# An antibody Fv against a Bacteroidales winged helix-turn-helix protein

The target, a winged helix-turn-helix domain-containing protein from Bacteroidales: MMDREVIGLNAGLVWNALNNSEEKLTLKGLKKVTKLKDKELYAAIGWLSREDKISIEEVEGGDLLIGLI

The starting Fv: VH: QVQLVQSGAEVKKPGASVKVSCKASGYTFTKYSIEWVRQAPRQGLEWMGEIFPDWGIARLNQKFKDRVTMTRDTSTSTVYMELSSLRSEDTAVYYCARSVDDDGEGYWGQGTLVTVSS VL: DIVMTQTPLSLSVTPGQPASISCRSSQSVEDLSGTDYLYWYLHKPGQPPQLLIYEASNRGSGVPDRFSGSGSGTDFTLKISRVEAEDVGVYYCMQDLFLPYTFGGGTKVEIK

Structure prediction before any mutation:
């Protein structure tokens, strides 16, 4: 079950994926690199956004483009 | 050519620990998680957990809470699964497997028999 | 934990005849995007498990087209249009949407 500890762990996985990338990543790109499922990924993004660690942009097709600030 | 090669069979006594290795080759080691699955005699498959080699972060089946440790060595492209406080019920074949990719490729190690003799 | 229930427990099939295996999950394994995180594996004697179907309906790399997966949510089916001698083994469904990932109890397929 997803609790605060798991969400923080998943946020770390997302942060590292972004830090290791030369470019911003879409949600699809993040799922591929991190192997996180939608609910896990969205919670991790929320965690990182609350910490002011990421930028979020909407792109065509309704996907999000995520980068480090 | 992707390969996962596991360490050899082990015989242990109850209360001991076992550490099984899984050496990966043929792909970028840090790009995929490695999962551990076991099968006891006459039983089905049981997922034990997975490790993300980039960070060394593991997500574990709570059934094995406090008894299982998963680690990796990026310099040798090897993951390890250590199961402690062994019981006869832990007698099983232990497999490592790379996570299934977008192209539908799944790779498994050859399996490691661990026998816990009471 | 999500319980994966397979039926039947075993099948005895004449070569060339079809086979069908059912898998039911105790909760939906469909993610928010509509992807069903349901997999089928074949475990042949003396070999590690091999992937047949990923995400409910996609054949794994190199898997013959006589294998097909269908279903969504909680109810899934693996079909073998014509069983061959090499298809003998135990078939498992598996979900990887919820931790811990869980397998079905298995369906043994053998030749009459």
């Amino acid at each position: 079950m997803m609790d605060r500890e798991v969400i923080g762990l998943n946020a770390g996985l997302v942060w590292n994926a972004l830090n290791n990338s030369e470019e911003k990543l879409t949600l699809k790109g993040l799922k591929k690199v991190t192997k996180l499922k939608d609910k896990e990924l969205y919670a991790a993004i929320g965690w990182l956004s609350r910490e002011d660690k990421i930028s979020i942009e909407e792109v065509e097709g309704g996907d999000l483009l995520i980068g480090l600030i | 050519q992707v390969q996962l090669v596991q360490s050899g069979a082990e015989v242990k006594k109850p209360g001991a620990s076992v550490k099984v290795s899984c050496k990966a080759s043929g792909y970028t080691f840090t790009k995929y998680s490695i999962e551990w699955v076991r099968q006891a005699p006459r039983q089905g498959l049981e997922w034990m957990g997975e490790i993300f080699p980039d960070w060394g972060i593991a997500r574990l089946n709570q059934k094995f809470k406090d008894r299982v440790t998963m680690t990796r060595d990026t310099s040798t492209s090897t993951v390890y699964m250590e199961l402690s406080s062994l019981r006869s019920e832990d007698t099983a074949v232990y497999y490592c497997a790379r996570s299934v990719d977008d192209d539908g490729e799944g790779y498994w190690g050859q399996g490691t028999l661990v026998t816990v003799s009471s | 934990d999500i319980v994966m229930t397979q039926t039947p427990l075993s099948l005895s099939v004449t070569p060339g005849q079809p086979a069908s295996i059912s898998c039911r999950s105790s909760q939906s394994v469909e993610d928010l995007s509509g992807t069903d995180y349901l997999y089928w594996y074949l475990h042949k004697p003396g070999q590690p498990p091999q992937l047949l179907i990923y995400e409910a309906s996609n054949r794994g790399s190199g898997v013959p087209d006589r294998f097909s997966g269908s279903g969504s949510g909680t109810d899934f089916t693996l079909k073998i249009s014509r069983v061959e001698a090499e298809d003998v083994g135990v078939y498992y469904c598996m979900q990887d949407l919820f931790l811990p990932y869980t397998f079905g109890g298995g369906t043994k397929v053998e030749i009459k």

The site was largely helical. On one side, target Leu9, Leu13, Asn16 and Asn20 faced CDR-H2 of the heavy variable domain (VH). On the other, a charged stretch around target Lys37 and Asp38 faced CDR-L1 and CDR-L3 of the light variable domain (VL).

All structures were predicted, and binding outcomes were computed from their interfaces rather than measured. Binder residues carry the prefix VH or VL and are numbered sequentially along each chain.

## The VL loops at target Lys37 and Asp38

In the first trial, if glutamine stood in place of VL Tyr37, the Fv was predicted to bind far worse than the starting design. The CDR-L1 tyrosine had rested against target Lys37, and the variant could not be placed reliably on the target. An aromatic ring offers a broad surface to the hydrocarbon stem of a lysine, which a flexible amide probably could not replace. Tyrosine was retained.

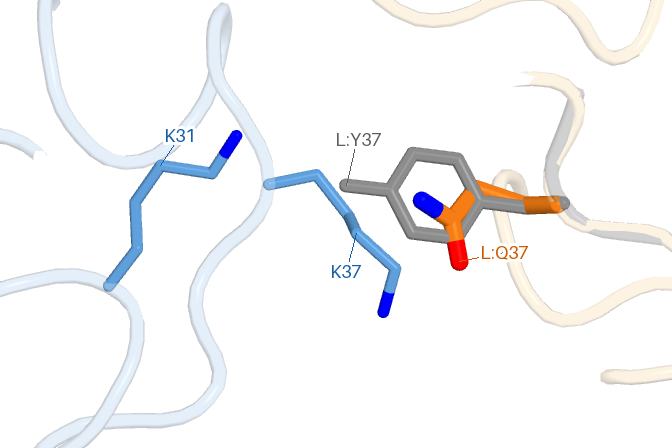
Glutamine (orange) in place of VL Tyr37 (gray), with the variant laid onto the earlier pose and target Lys31 and Lys37 in blue. Here and below, any dashes link polar atoms that lie close in one sampled model; some don't hold up in repeat predictions, and the text doesn't count them.

When glycine was introduced in place of VL Ser33 and proline in place of VL Leu97, the modelled complex was far weaker. The serine had hydrogen-bonded to target Asp38 through both side chain and backbone, while the CDR-L3 leucine had lain against target Lys37. No dependable binding pose emerged. Lost contacts or altered loop conformations could have been responsible, and neither mutation could be singled out. The starting design remained the best.

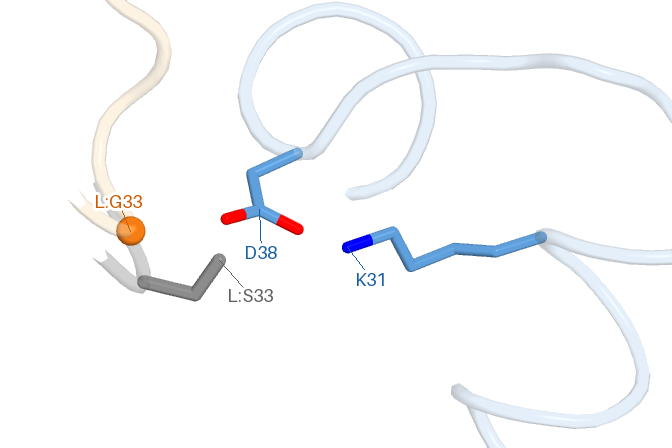
Glycine in place of VL Ser33, near target Lys31 and Asp38.

## CDR-H2 and the aromatic residues of VL

With tyrosine in place of VH Phe52 and glutamine in place of VH Asp54, the predicted interface became far stronger. The tyrosine preserved the ring's contact with target Leu13, added packing against target Thr34 and hydrogen-bonded to that residue's backbone. The glutamine, like the aspartate, hydrogen-bonded to target Asn20. Nearby, VH Trp55 gained its own bond to target Asn20, and VH Arg59 reached target Leu9.

A hydroxyl anchored to the target backbone may have helped seat the loop, although this trial did not separate the two mutations. Both were carried forward.

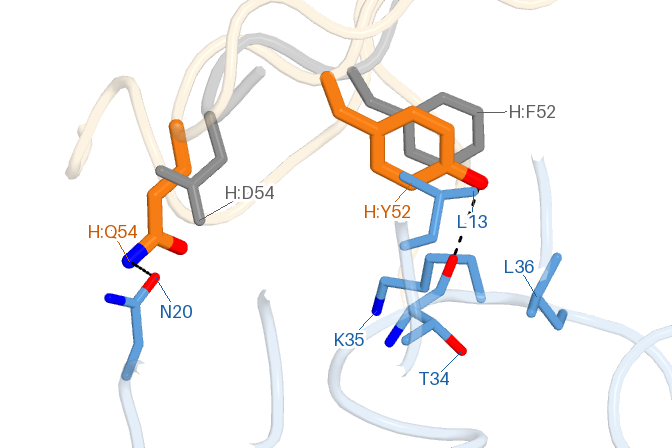
Tyrosine in place of VH Phe52 and glutamine in place of VH Asp54, with target Leu13, Asn20 and Thr34.

Following the introduction of phenylalanine in place of VL Tyr37, the target was expected to be bound about as well as by the best design so far. Either ring lay against target Lys37, though VH Arg59 lost its contact with target Leu9. Together with the glutamine variant at this position, this suggested that the ring mattered more than its hydroxyl. Tyrosine stayed.

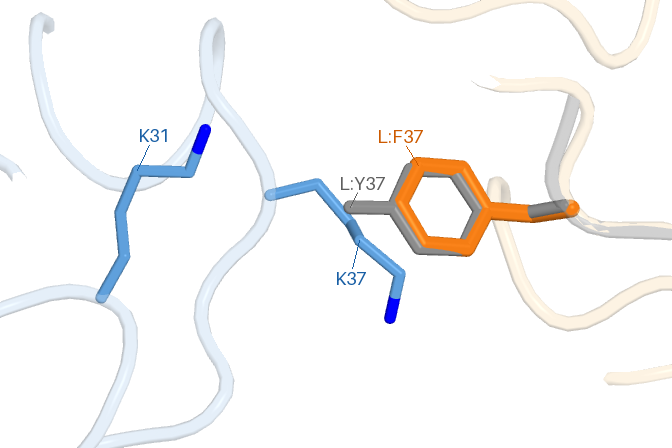
Phenylalanine in place of VL Tyr37, beside target Lys31 and Lys37.

For glutamine in place of VL Phe98, binding was predicted to rise. The CDR-L3 phenylalanine had packed against target Met1, whereas glutamine only grazed it. A polar residue may have suited this position near the target's terminus, but the contacts did not explain the gain. The mutation joined the best design so far.

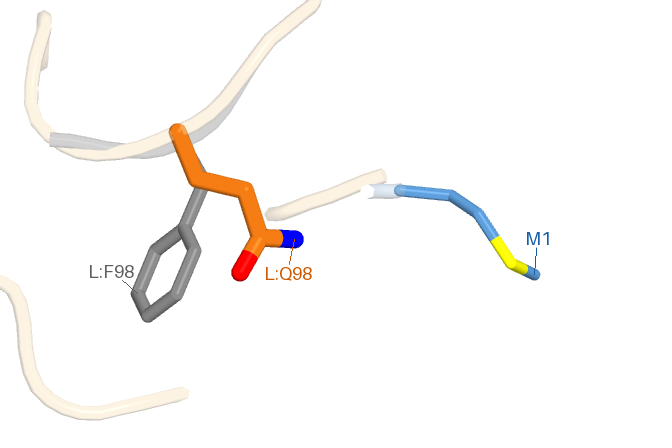
Glutamine in place of VL Phe98, near target Met1.

If glutamine stood in place of VH Trp55 and glutamate in place of VL Asp96, the Fv was predicted to bind worse. The tryptophan had covered target Leu13, Asn16 and Ala17 and hydrogen-bonded to Asn20. Glutamine retained only the contacts with target Leu13 and Asn16, while VH Ile57 gained one with target Gly12. In CDR-L3, glutamate kept the backbone hydrogen bond to target Lys37 but lost the salt bridge. Either mutation could have contributed, and neither was kept.

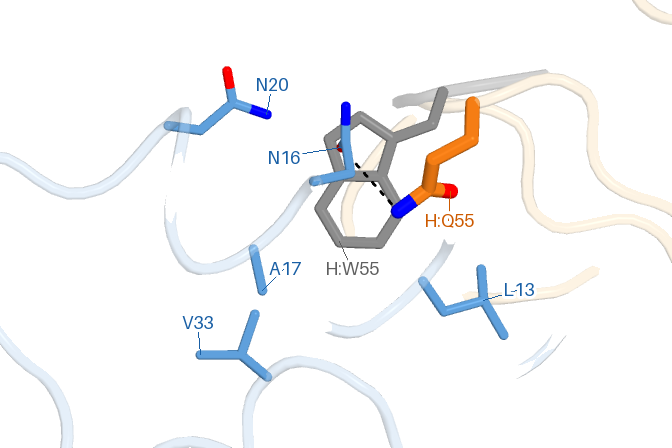
Glutamine in place of VH Trp55, with target Leu13, Asn16, Ala17 and Asn20.

## Charged positions in VH and VL

When leucine was introduced in place of VL Glu30, the complex was predicted to be about as tight as before. Neither side chain made a lasting contact with the target, which probably explained why this CDR-L1 position tolerated the loss of its charge. A new hydrogen bond from VL Ser33 to target Lys31 brought no evident benefit, and glutamate was retained.

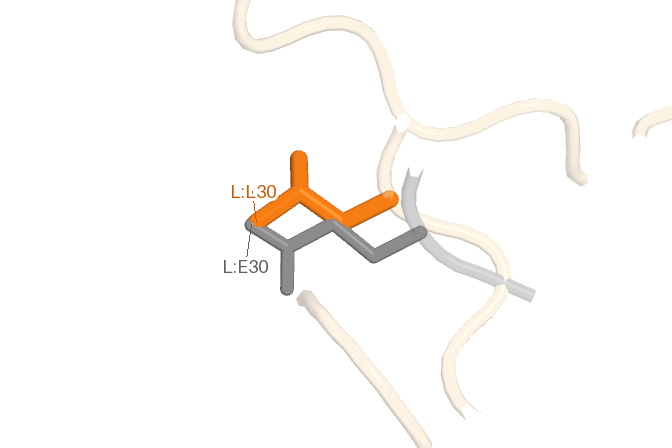
Leucine in place of VL Glu30, with no target residue near enough to be drawn.

With tryptophan in place of VH Arg59, the computed interface became far weaker. Arginine had formed a hydrogen bond to target Asn10 and a salt bridge to target Glu40, and the variant had no convincing pose. The rigid, neutral indole could not supply that charge pairing and may also have fitted poorly. The mutation was set aside.

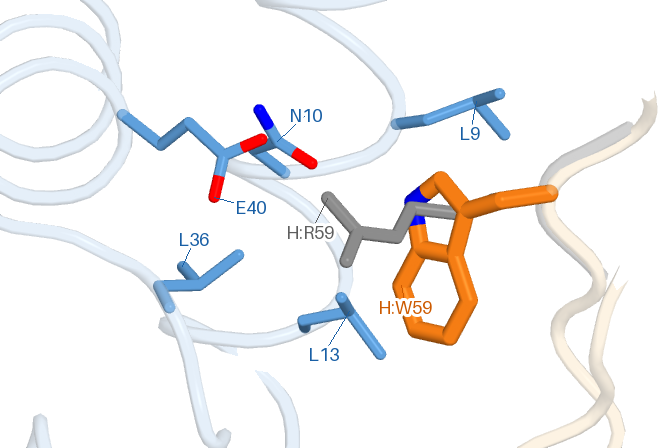
Tryptophan in place of VH Arg59, with the variant laid onto the earlier pose near target Leu9, Asn10 and Glu40.

Following the introduction of tryptophan in place of VL Asp31, the target was expected to be bound far worse than by the best design so far. The aspartate had paired with target Lys31, packed against target Lys37 and Asp38, and hydrogen-bonded to the latter's backbone. The variant's position on the target was uncertain. Those interactions apparently outweighed any repulsion from the like charge of target Asp38, although the indole's bulk could also have been at fault. Aspartate stayed.

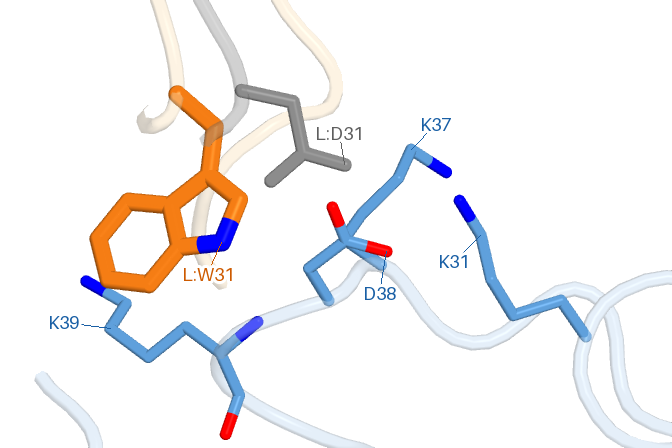
Tryptophan in place of VL Asp31, with target Lys31, Lys37, Asp38 and Lys39.

For lysine in place of VH Arg59, binding was predicted to fall sharply. Lysine kept the hydrogen bond to target Asn10 but lost the salt bridge to target Glu40, and VH Trp55 lost its bond to target Asn20. Positive charge alone was therefore insufficient. The longer reach and branched guanidinium group of arginine probably let it serve both partners at once, and arginine was retained.

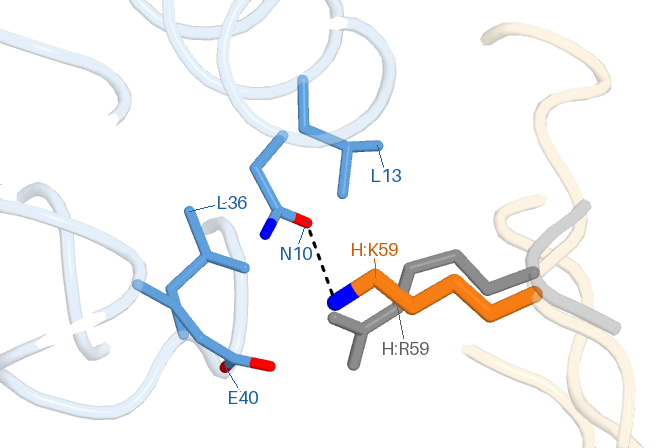
Lysine in place of VH Arg59, near target Asn10 and Glu40.

If tyrosine stood in place of VL Asp96, the Fv was predicted to bind about equally well. The salt bridge to target Lys37 disappeared, but the backbone hydrogen bond survived, and VL Tyr101 gained a bond to the same lysine. The charge pair thus seemed dispensable, or at least replaceable. The mutation was not carried forward.

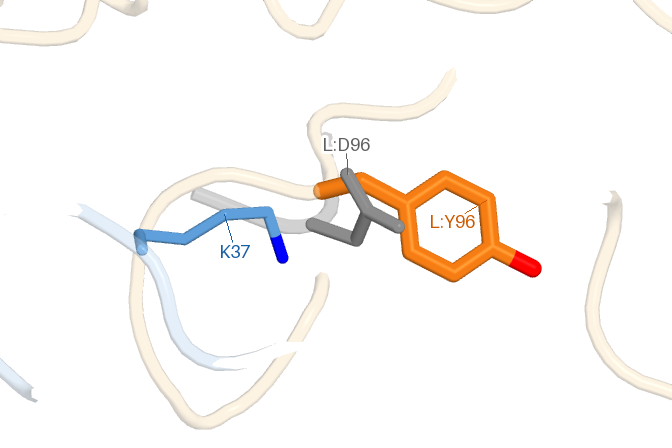
Tyrosine in place of VL Asp96, beside target Lys37.

## CDR-H1 and target Lys35

When isoleucine was introduced in place of VH Ser33, the modelled complex was tighter. Serine had made no consistent contact with the target, whereas isoleucine packed against target Lys35 in a loop. VL Ser33 also gained a hydrogen bond to target Lys31. The larger, nonpolar side chain plausibly filled space beside the lysine's stem, and it entered the best design so far.

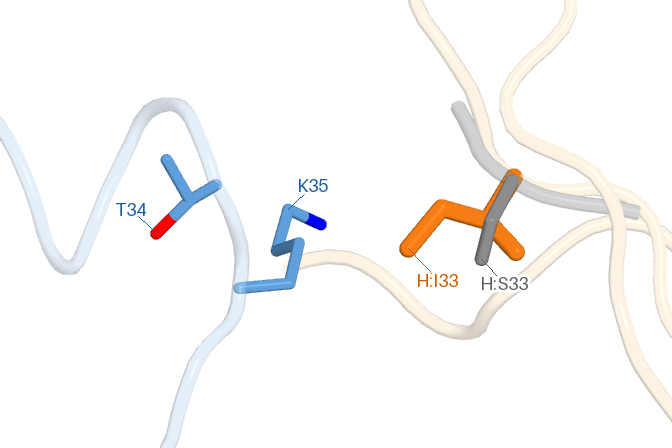
Isoleucine in place of VH Ser33, with target Thr34 and Lys35.

With aspartate in place of VH Ile33, the predicted interface became weaker. Packing against target Lys35 gave way to a salt bridge, and VL Ser33 lost its bond to target Lys31. Charged groups must shed water to pair, and here that cost may have left the salt bridge worth less than the nonpolar contact. Isoleucine stayed.

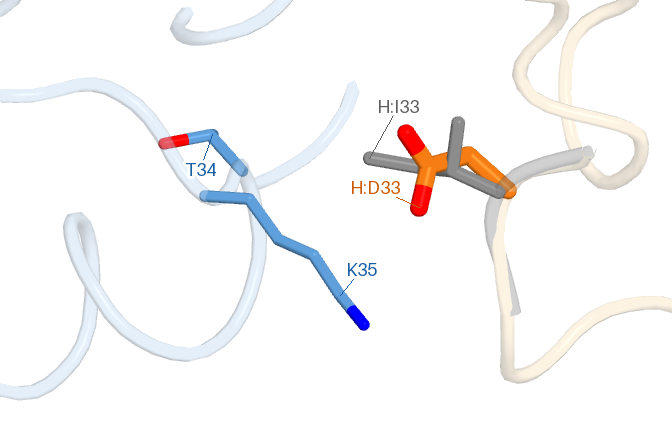
Aspartate in place of VH Ile33, with target Thr34 and Lys35.

Following the introduction of valine in place of VH Ile33 and phenylalanine in place of VH Tyr52, the target was expected to be bound worse than by the best design so far. Valine still touched target Lys35, and phenylalanine met target Leu13, Thr34 and Lys35, but the hydrogen bond to the target Thr34 backbone was gone. VH Trp55 gained contact with target Val33, while VL Ser33 lost its bond to target Lys31. The result fitted a role for the tyrosine hydroxyl, though the shorter valine could also have mattered. Neither mutation was kept.

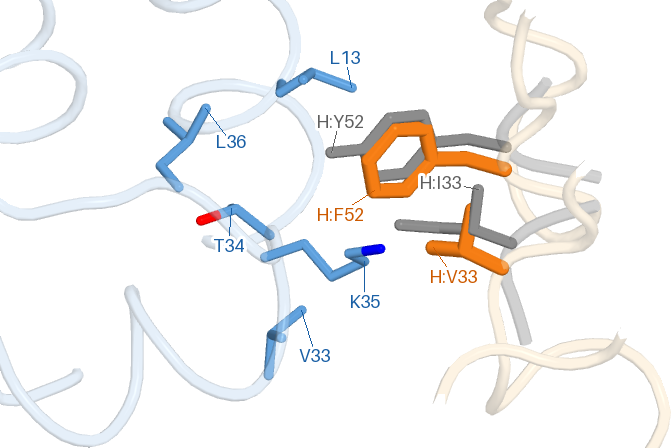
Phenylalanine in place of VH Tyr52 and valine in place of VH Ile33, with target Leu13, Val33, Thr34 and Lys35.

## The helical surfaces around target Leu13 and Tyr42

For glutamine in place of VH Trp55 together with asparagine in place of VL Leu32, binding was predicted to fall steeply. Glutamine touched only target Leu13. The leucine had packed against target Asp38, Lys39 and Tyr42, with a backbone hydrogen bond to the first, whereas asparagine offered just a hydrogen bond to that aspartate. Packing also lapsed between VH Arg59 and target Leu9, and between VL Asp31 and target Lys37. Reduced nonpolar coverage on both sides of the site was a likely cause, and the pair was set aside.

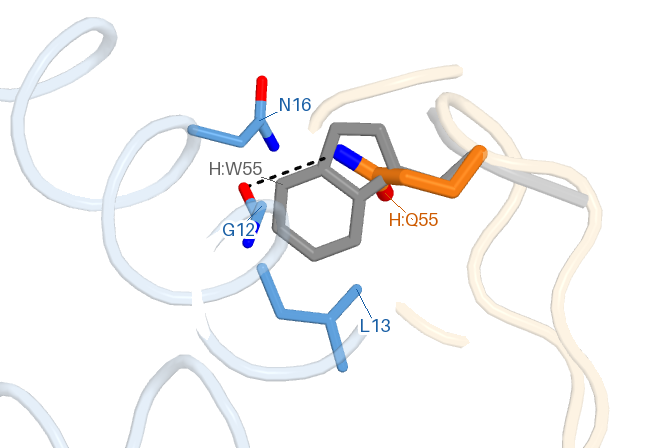
Glutamine in place of VH Trp55, with the old binder laid onto the new pose near target Gly12, Leu13 and Asn16.

If methionine stood in place of VH Trp55 and isoleucine in place of VH Arg59, the Fv was predicted to bind far worse. Methionine met only target Asn16, and isoleucine scarcely reached target Asn10, giving up the arginine's contacts with target Leu9 and Glu40. VH Tyr52 also lost its packing against target Thr34. Hydrophobic character apparently could not replace the shape and polar groups of the original pair, though each mutation's share was unresolved. Neither was retained.

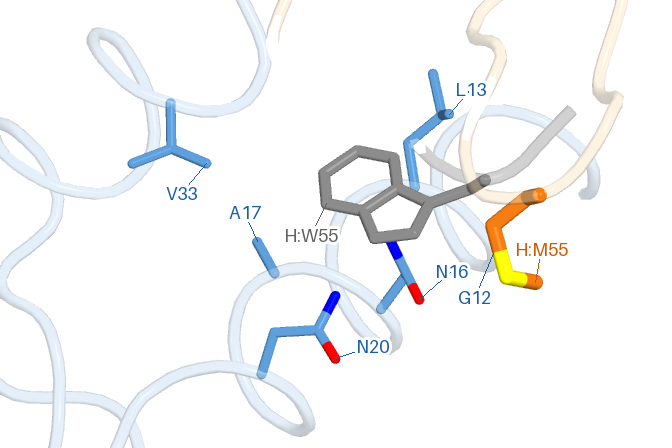
Methionine in place of VH Trp55, with target Leu13, Asn16, Ala17 and Asn20.

When methionine was introduced in place of VH Ile57, the predicted strength of the complex was essentially unchanged. Contact with target Leu13 persisted, while the remaining packing shifted from target Leu9 to Gly12, and VL Ser33 lost its bond to target Lys31. This patch seemed to accept either nonpolar shape. Isoleucine stayed.

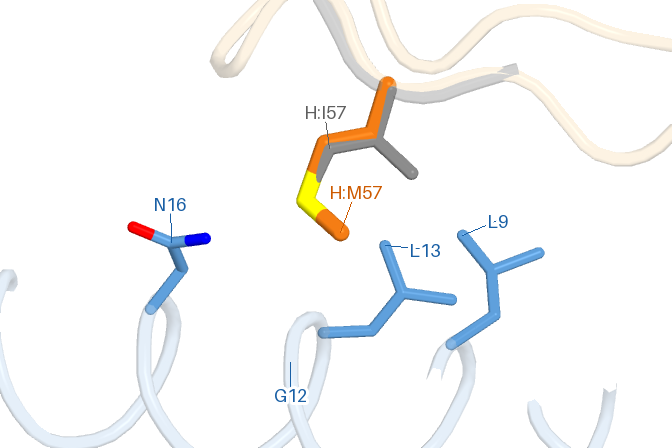
Methionine in place of VH Ile57, with target Leu9, Gly12, Leu13 and Asn16.

## The whole interface

The best design overall: VH: QVQLVQSGAEVKKPGASVKVSCKASGYTFTKYIIEWVRQAPRQGLEWMGEIYPQWGIARLNQKFKDRVTMTRDTSTSTVYMELSSLRSEDTAVYYCARSVDDDGEGYWGQGTLVTVSS VL: DIVMTQTPLSLSVTPGQPASISCRSSQSVEDLSGTDYLYWYLHKPGQPPQLLIYEASNRGSGVPDRFSGSGSGTDFTLKISRVEAEDVGVYYCMQDLQLPYTFGGGTKVEIK

It carried isoleucine in place of VH Ser33, tyrosine in place of VH Phe52, and glutamine in place of both VH Asp54 and VL Phe98. It was predicted to bind far better than the starting Fv. Its confidently modelled interface also included a salt bridge from the framework residue VH Lys65 to target Glu5.

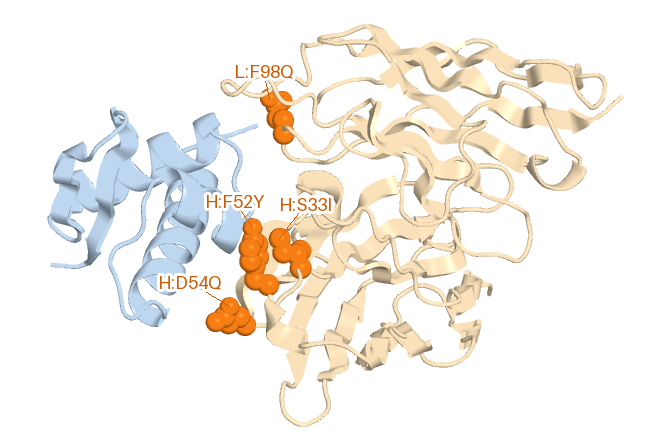
The final complex, with the target in pale blue, the binder in pale orange and side chains that differ from the start as orange spheres.

On the VH side, the predictions favored broad packing around target Leu13, secured by well-placed polar groups. This meant tyrosine at VH 52 for the target Thr34 backbone, glutamine at VH 54 and tryptophan at VH 55 for target Asn20, and a nonpolar residue at VH 57. The evidence for VH 52, 54 and 55 came only from paired mutations. Single mutations supported arginine at VH 59, spanning target Asn10 and Glu40, and isoleucine at VH 33, against target Lys35.

On the VL side, they favored an aromatic ring at VL 37 against target Lys37, aspartate at VL 31, and glutamine over phenylalanine at VL 98. Paired trials gave less direct support to leucine at VL 32 and 97 and serine at VL 33, while VL 30 tolerated leucine and VL 96 tyrosine. The predictions argued against replacing VH Arg59, even with lysine, against a bulky ring at VL 31, and against trading the packing at VH 33 or VL 37 for a charged or polar side chain.